Shaping a nanobody against an acyl-CoA thioesterase

Our target is an acyl-CoA thioesterase from Actinomycetota, one of the enzymes that cleave fatty acids from coenzyme A.

The target's sequence: MADRYRHSLRIRYGECDMQGIVFNANYLAYVDDAVDTWVRECLGHFEDYGFDFMLKKATFEWQGPATFGDTLDLDLAVDRWGSSSFDVGIEGTAAGRPLFTATIVYVSVVLKKNTPTPVPASVREALSH

The starting nanobody: QVQLVESGGGLVQTGDSLRLSCAASGRSISSAAMGWFRQAPGKERELVAAISPSGGSTYYADFAKGRFTISRDNAKNMLYLRMSSLKPEDTAVYYCAAIWYDTSLEPMRVEVYWGQGTQVTVSS

Predicted structure:
Amino acid sequence: MADRYRHSLRIRYGECDMQGIVFNANYLAYVDDAVDTWVRECLGHFEDYGFDFMLKKATFEWQGPATFGDTLDLDLAVDRWGSSSFDVGIEGTAAGRPLFTATIVYVSVVLKKNTPTPVPASVREALSH
Amino acid sequence: QVQLVESGGGLVQTGDSLRLSCAASGRSISSAAMGWFRQAPGKERELVAAISPSGGSTYYADFAKGRFTISRDNAKNMLYLRMSSLKPEDTAVYYCAAIWYDTSLEPMRVEVYWGQGTQVTVSS
């Protein structure tokens, strides 16, 4: 059973946004950056292989408040493999307290054309460890 | 299937204006908060501007205040970003985002979709 990849960062955006628009949009950027970092650690410059992956959708389920300046720990794994898509599951904690869970749907695409293409076997193998 | 498709990017000169468009399909954006993000090479994707579902509330990053205007047309399912007084530092890929909230659930569920991006390049 593969362990989750750990990515840590400092929270720069607290829960003070009136409608949550800025708050949730910025957390999407946090989790997308964590996935990009993870994929590049596993695969290097994956663009050289002629593919890319595009964030299609993210779903967040919030479990507690976020506090400016806390360390956010993100634990990532691929929870579902599709033909041309994969879902990254993310558990976010701050000081050991549950903050959110998220699911991000990525689509494997042909570089620059951005048309869907099957997830390469090398990507699947690299992200399944 | 929700899709967001950005357009209107291109190569412009310092001081020029440009209007980006984001066409949404598959779901009405009338209940979605919308935003524009940008990402320059080697940098994190950063929020540029956001707008509430009705258009009654807007937010701008400090670098965008006074120069950029976010707007929406819910009847056409469109989001816009008018950029004026463009600078080389504004060079980036610009992404549209749509955010749906379901506050009737515990825990609260938030769904976010992004487009594929449109390149804006501002030359000196």

The site on the target has a helical part, including I21, V22, N24, A25 and L28, and a strand running from M54 to W62, with loop residues such as M18, Q19 and Q63 nearby. Numbering is sequential along each chain, with no antibody scheme. The structures here are predicted, and every verdict on binding is computed from them rather than measured.

Each step makes a few swaps in the template, our best design so far. We begin with the starting nanobody, which the modelling cannot place on the target with confidence.

The first step swaps S57→E in the binder's CDR2 loop and I99→V in its CDR3, and is expected to make little difference. With an added acid and a shorter hydrophobic side chain, the binding position remains uncertain. The template stays.

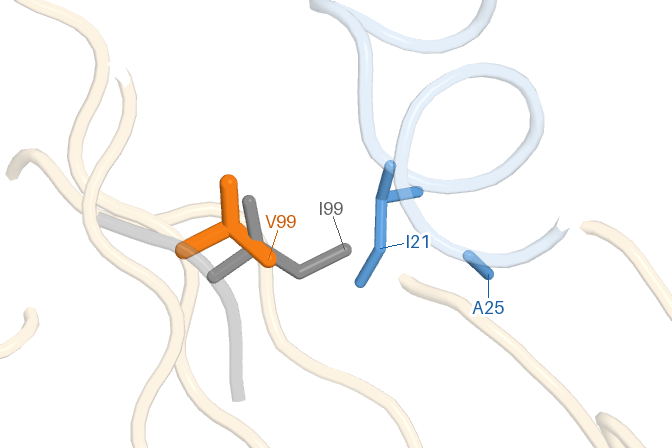
I99→V near target I21 and A25, with the old side chain in gray, the new one in orange and the target's residues in blue. In every panel, a dashed line is a polar contact in that particular model; only those that persist from model to model count as bonds in the text.

Next come I51→V in CDR2 and Y101→W in CDR3. The prediction is about level. Both swaps change size while keeping much the same chemistry, and the binder still has no reliable placement, so neither is kept.

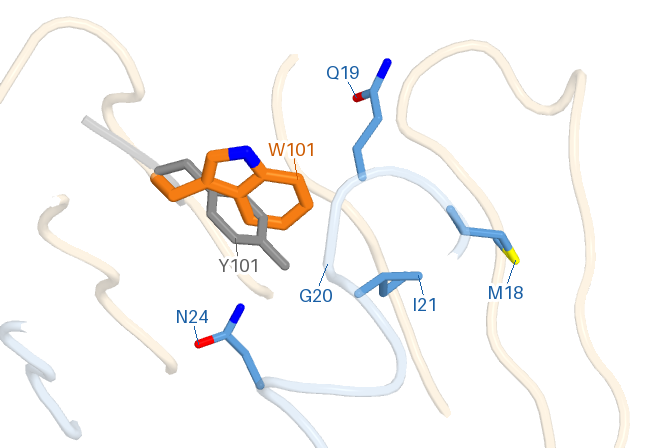
Y101→W, with target M18, Q19, G20, I21 and N24.

I99→Y and E111→F, both in CDR3, are expected to hurt. They bring in aromatic rings and remove a negative charge, but with the placement uncertain before and after, we have no contacts to blame.

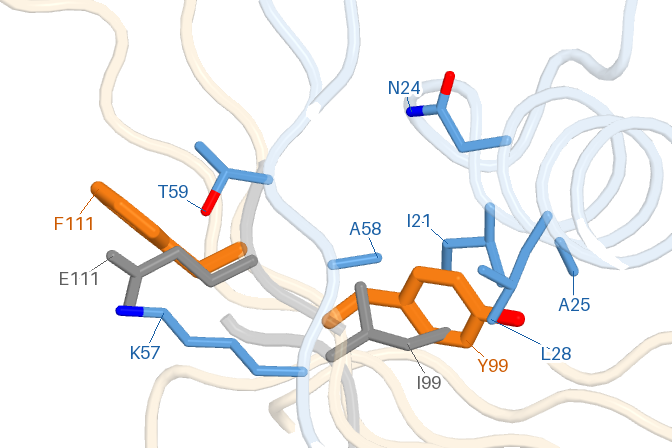
E111→F and I99→Y, with target I21, N24, A25, L28 and K57 to T59.

Staying in CDR3, we take R109→K with E111→M, a pair expected to hurt. One keeps a positive charge and the other trades an acid for a flexible nonpolar chain. Losing E111 is common to this step and the previous one, though it is never tested alone.

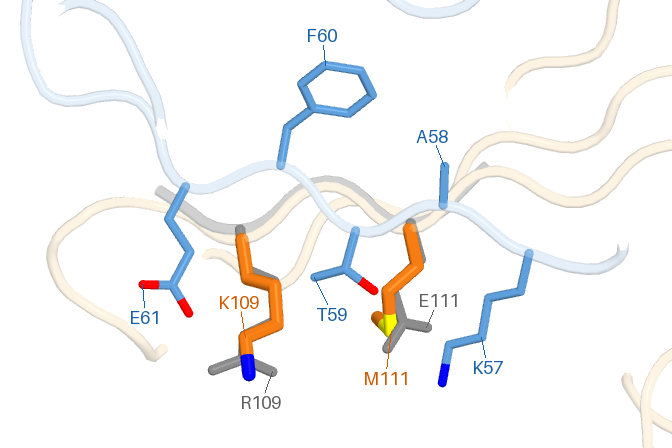
R109→K and E111→M beside target K57 to E61.

With A33→P in CDR1 and S57→R in CDR2, the expected effect is to hurt binding. Proline restricts the backbone and arginine adds a long, positive side chain. No dependable complex emerges to tell us which matters.

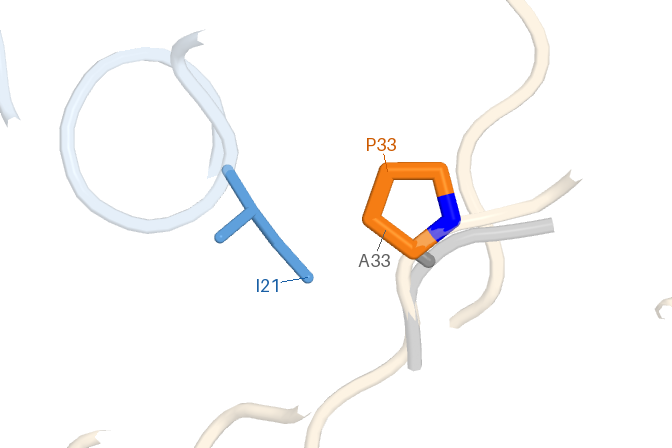
A33→P near target I21.

Now CDR3 takes I99→K, V110→A, V112→I and Y113→K. Together they are expected to hurt. The loop gives up hydrophobic surface for positive charge, which may be unhelpful, but its placement is too doubtful to say.

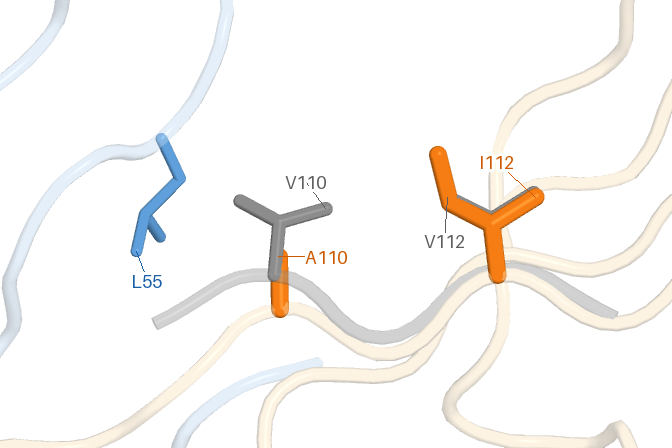
V110→A and V112→I near target L55, with the old binder laid onto the new pose.

S52→G and Y59→H in CDR2, along with V110→D and Y113→A in CDR3, are expected to hurt. The tyrosines give way to smaller residues and a valine becomes an acid. Again, there is no trustworthy interface to read.

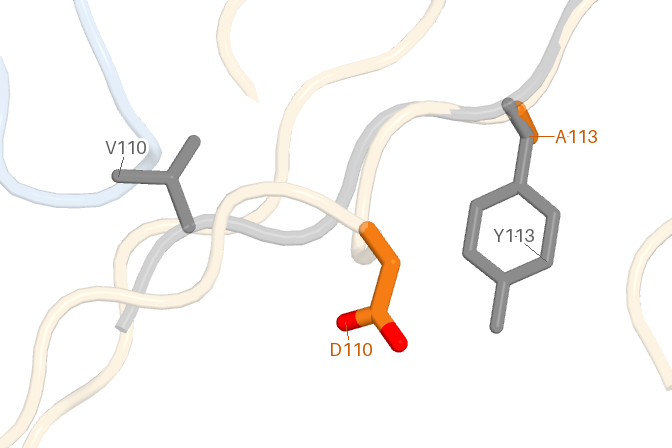
V110→D and Y113→A, with the old binder laid onto the new pose and no target residue close enough to draw.

The following step combines S57→G in CDR2 with R109→K, V110→F and V112→P in CDR3, and it is expected to hurt. Proline has no backbone NH to donate, a possible handicap, but this complex is also uncertain. Our template is still the starting nanobody.

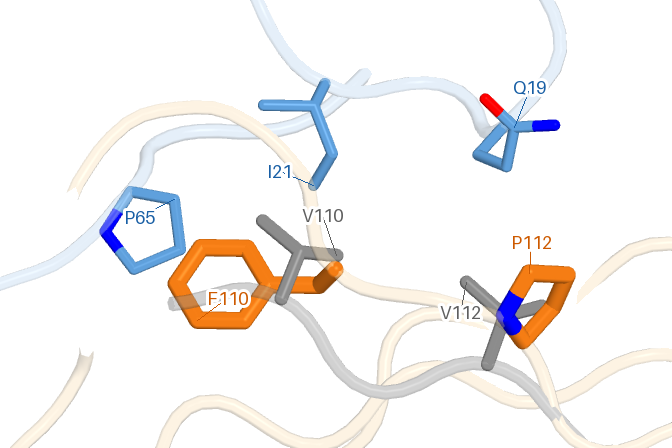
V110→F and V112→P with target Q19, I21 and P65, the old binder laid onto the new pose.

Then we have S52→E and S57→D in CDR2, which are expected to help. The binder now takes a definite position. Its E52 rests against target I21, presumably through the nonpolar stem of the side chain, while D57 makes no lasting contact. That hardly explains the gain, and we cannot divide the credit. Both acids enter the template.

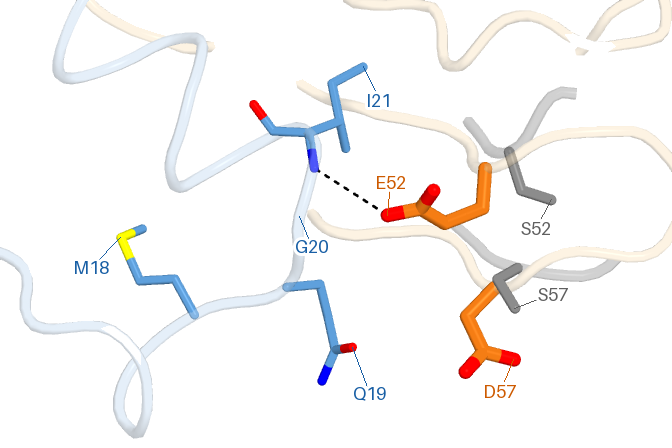
S52→E and S57→D, with target M18, Q19, G20 and I21.

M34→N in CDR1, with Y101→P, R109→K and Y113→R in CDR3, is expected to hurt badly. In the template, M34 only grazes target I21, but Y101 hydrogen-bonds to the backbone of target G20 and I21 and lies against N24. Binder R109 leans on target T59 and forms a salt bridge with E61, and binder Y113 lies along target K57. After the swaps, the placement is uncertain again. Proline may distort the loop, or arginine may be repelled by K57; we cannot separate these effects.

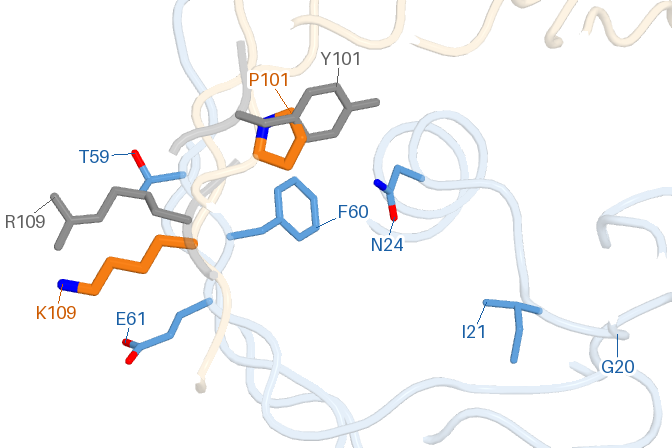
R109→K and Y101→P, with target G20, I21, N24 and T59 to E61.

Y101→I and V112→F in CDR3 are expected to help, and the template takes both. Binder I101 gives up the tyrosine's hydrogen bonds and merely brushes target Q19 and N24. At binder position 112, valine touched target L28 and made a backbone hydrogen bond with A58. Phenylalanine keeps these and also reaches N24, A25 and F60, so fuller packing between helix and strand is a plausible reason for the gain.

The interface shifts elsewhere, too. Binder T103 and M108 meet target Q19 and M18, and binder Y113 gains a hydrogen bond to target K57 as E111 loses its packing there. Salt bridges from framework E44 and R45 to target R12 and D32 disappear.

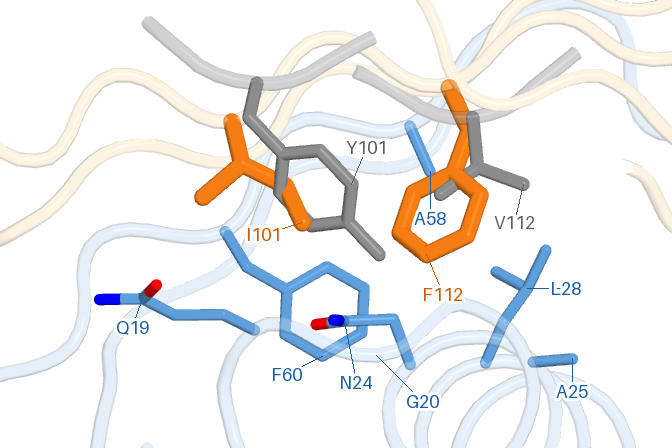
V112→F and Y101→I, with target Q19, G20, N24, A25, L28, A58 and F60.

For M108→G with V110→I in CDR3, the prediction is that they hurt a great deal. Glycine keeps the backbone hydrogen bond to target W62 but loses methionine's packing on M18 and W62. Isoleucine retains valine's contact with target N24 and its backbone bond to F60, and adds packing on F60 and W62. Framework W114 also meets target K56. This mix of losses and gains does not explain so large a drop.

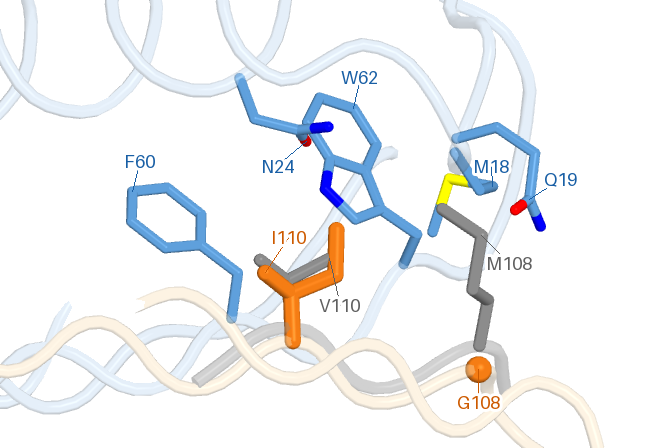
V110→I and M108→G, with target M18, Q19, N24, F60 and W62.

The CDR3 swaps F112→E and Y113→K are expected to hurt severely. Binder F112 was nestled among target residues such as L28 and F60, and Y113 both hugged and hydrogen-bonded to target K57. The variant cannot be placed reliably. A likely reading is that an acid is costly in that largely nonpolar spot, that lysine is unwelcome beside another lysine, or both.

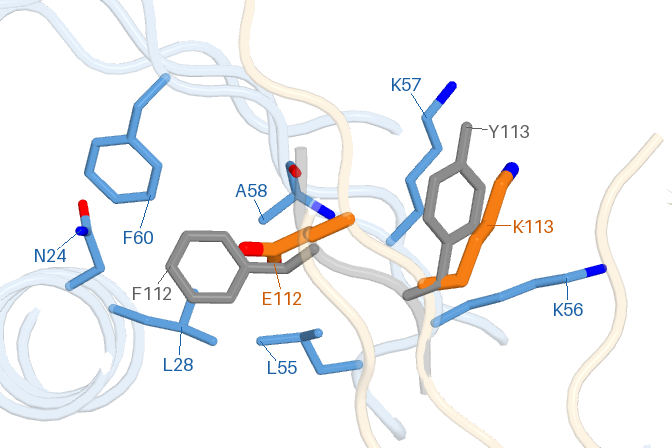
F112→E and Y113→K with target N24, L28, L55 to A58 and F60, the variant laid onto the earlier design's pose.

T103→S and F112→Q in CDR3 leave expected binding about where it was. Serine has a fainter contact with target Q19 than threonine had. Glutamine loses target A25 and F60, but keeps its packing on N24 and L28 and the backbone bond to A58, and adds a hydrogen bond to the backbone of N24. So position 112 seems able to trade a ring for a neutral polar chain. The template is unchanged.

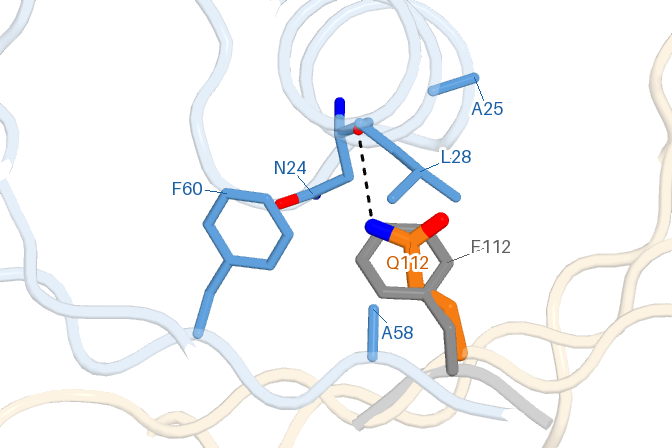
F112→Q, with target N24, A25, L28, A58 and F60.

Take I101→D and F112→V in CDR3, and the swaps are expected to hurt heavily. Aspartate loses isoleucine's light touch on target Q19 and N24, and valine keeps only L28 and the backbone bond to A58. Binder T103, P107 and M108 lose packing on target Q19, Q63 and M18. In return, binder Y59 meets target Q19 and binder E111 forms a salt bridge with target K57. Valine served in an earlier template, so the acid at 101 may share the blame with the thinner packing.

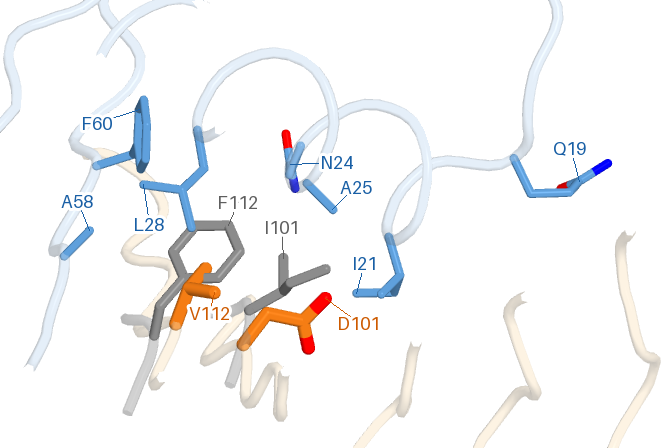
F112→V and I101→D, with target Q19, I21, N24, A25, L28, A58 and F60.

T103→E, L105→G, M108→G and Y113→I, all in CDR3, are expected to help, and they go into the template. Binder E103 lets go of target Q19, and position 105 has no stable contact before or after. G108 again keeps only its backbone bond to target W62, while I113 packs on target K57 without tyrosine's hydrogen bond. Meanwhile, binder Y59 settles on target M18, I101 replaces I99 against target I21, and E111 comes to rest on target K57.

Notice that M108→G was also part of a large predicted loss. Its effect may depend on its company, with Y59 perhaps covering for the missing methionine here.

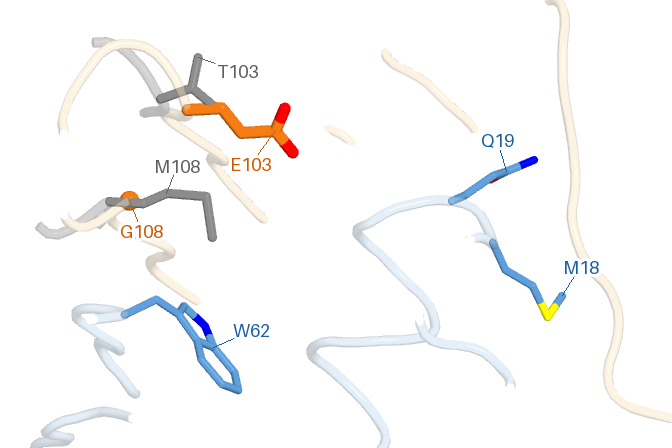
M108→G and T103→E, with target M18, Q19 and W62.

W100→Y with V110→I in CDR3 is expected to help, and both are kept. Neither aromatic at 100 holds a steady contact. Binder I110 preserves valine's contact with target N24 and backbone bond to F60, and now packs on F60 as well. Binder R45 gains a hydrogen bond to the backbone of target L55, while I99 and R109 pack on target I21 and E61. Binder A33 leaves target I21, and F112 slips away from target A25 and L28. I110 and G108 appeared together in a large predicted loss earlier, so the surrounding loop seems to matter.

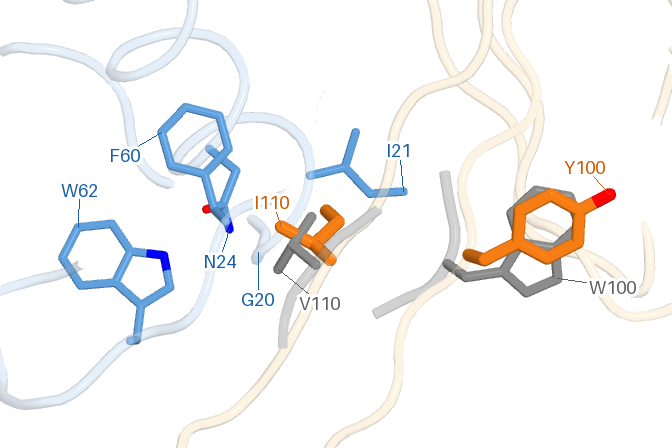
V110→I and W100→Y, with target G20, I21, N24, F60 and W62.

That design is the best overall, with a confidently modelled interface and far better predicted binding than the start. It carries S52→E, S57→D, W100→Y, Y101→I, T103→E, L105→G, M108→G, V110→I, V112→F and Y113→I.

Its sequence: QVQLVESGGGLVQTGDSLRLSCAASGRSISSAAMGWFRQAPGKERELVAAIEPSGGDTYYADFAKGRFTISRDNAKNMLYLRMSSLKPEDTAVYYCAAIYIDESGEPGRIEFIWGQGTQVTVSS

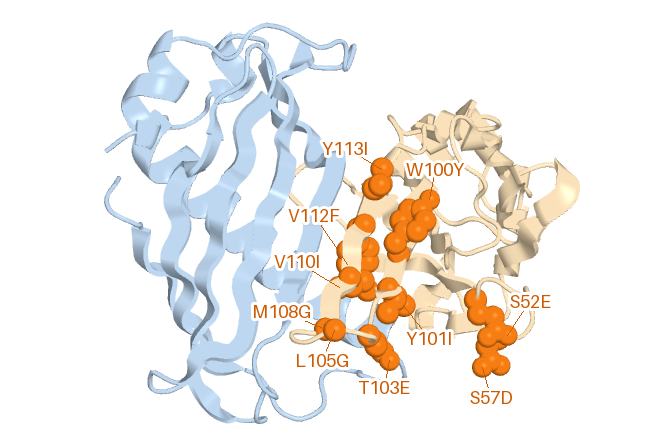
The whole final complex, with the target in pale blue, the binder in pale orange and the side chains that differ from the start as orange spheres.

So what does this target want? The predictions favor a binder that runs alongside its strand as if extending the sheet, with binder G108, I110, F112 and W114 making backbone hydrogen bonds to target W62, F60, A58 and K56. On the side facing the helix, they favor a branched hydrophobic residue at 110, phenylalanine or possibly glutamine at 112, and the framework tryptophan at 114 against target L28 and L55. The intervening positions complement the strand, with binder R109 paired to target E61, binder E111 paired to target K57, and an uncharged residue at 113 lying along that same lysine.

Around the helical part, the models favor nonpolar cover: binder I99 and I101 on target I21, F37 and L47 on target A25, and Y59 on target M18 and V22. They also favor keeping the CDR2 acids at 52 and 57, for reasons the contacts leave open. They lean against positive charge at 113, acids at 101 or 112, prolines at those same positions, and the loss of E111. Each of those cautions comes from swaps made in combination, so each is best judged in the loop that will carry it.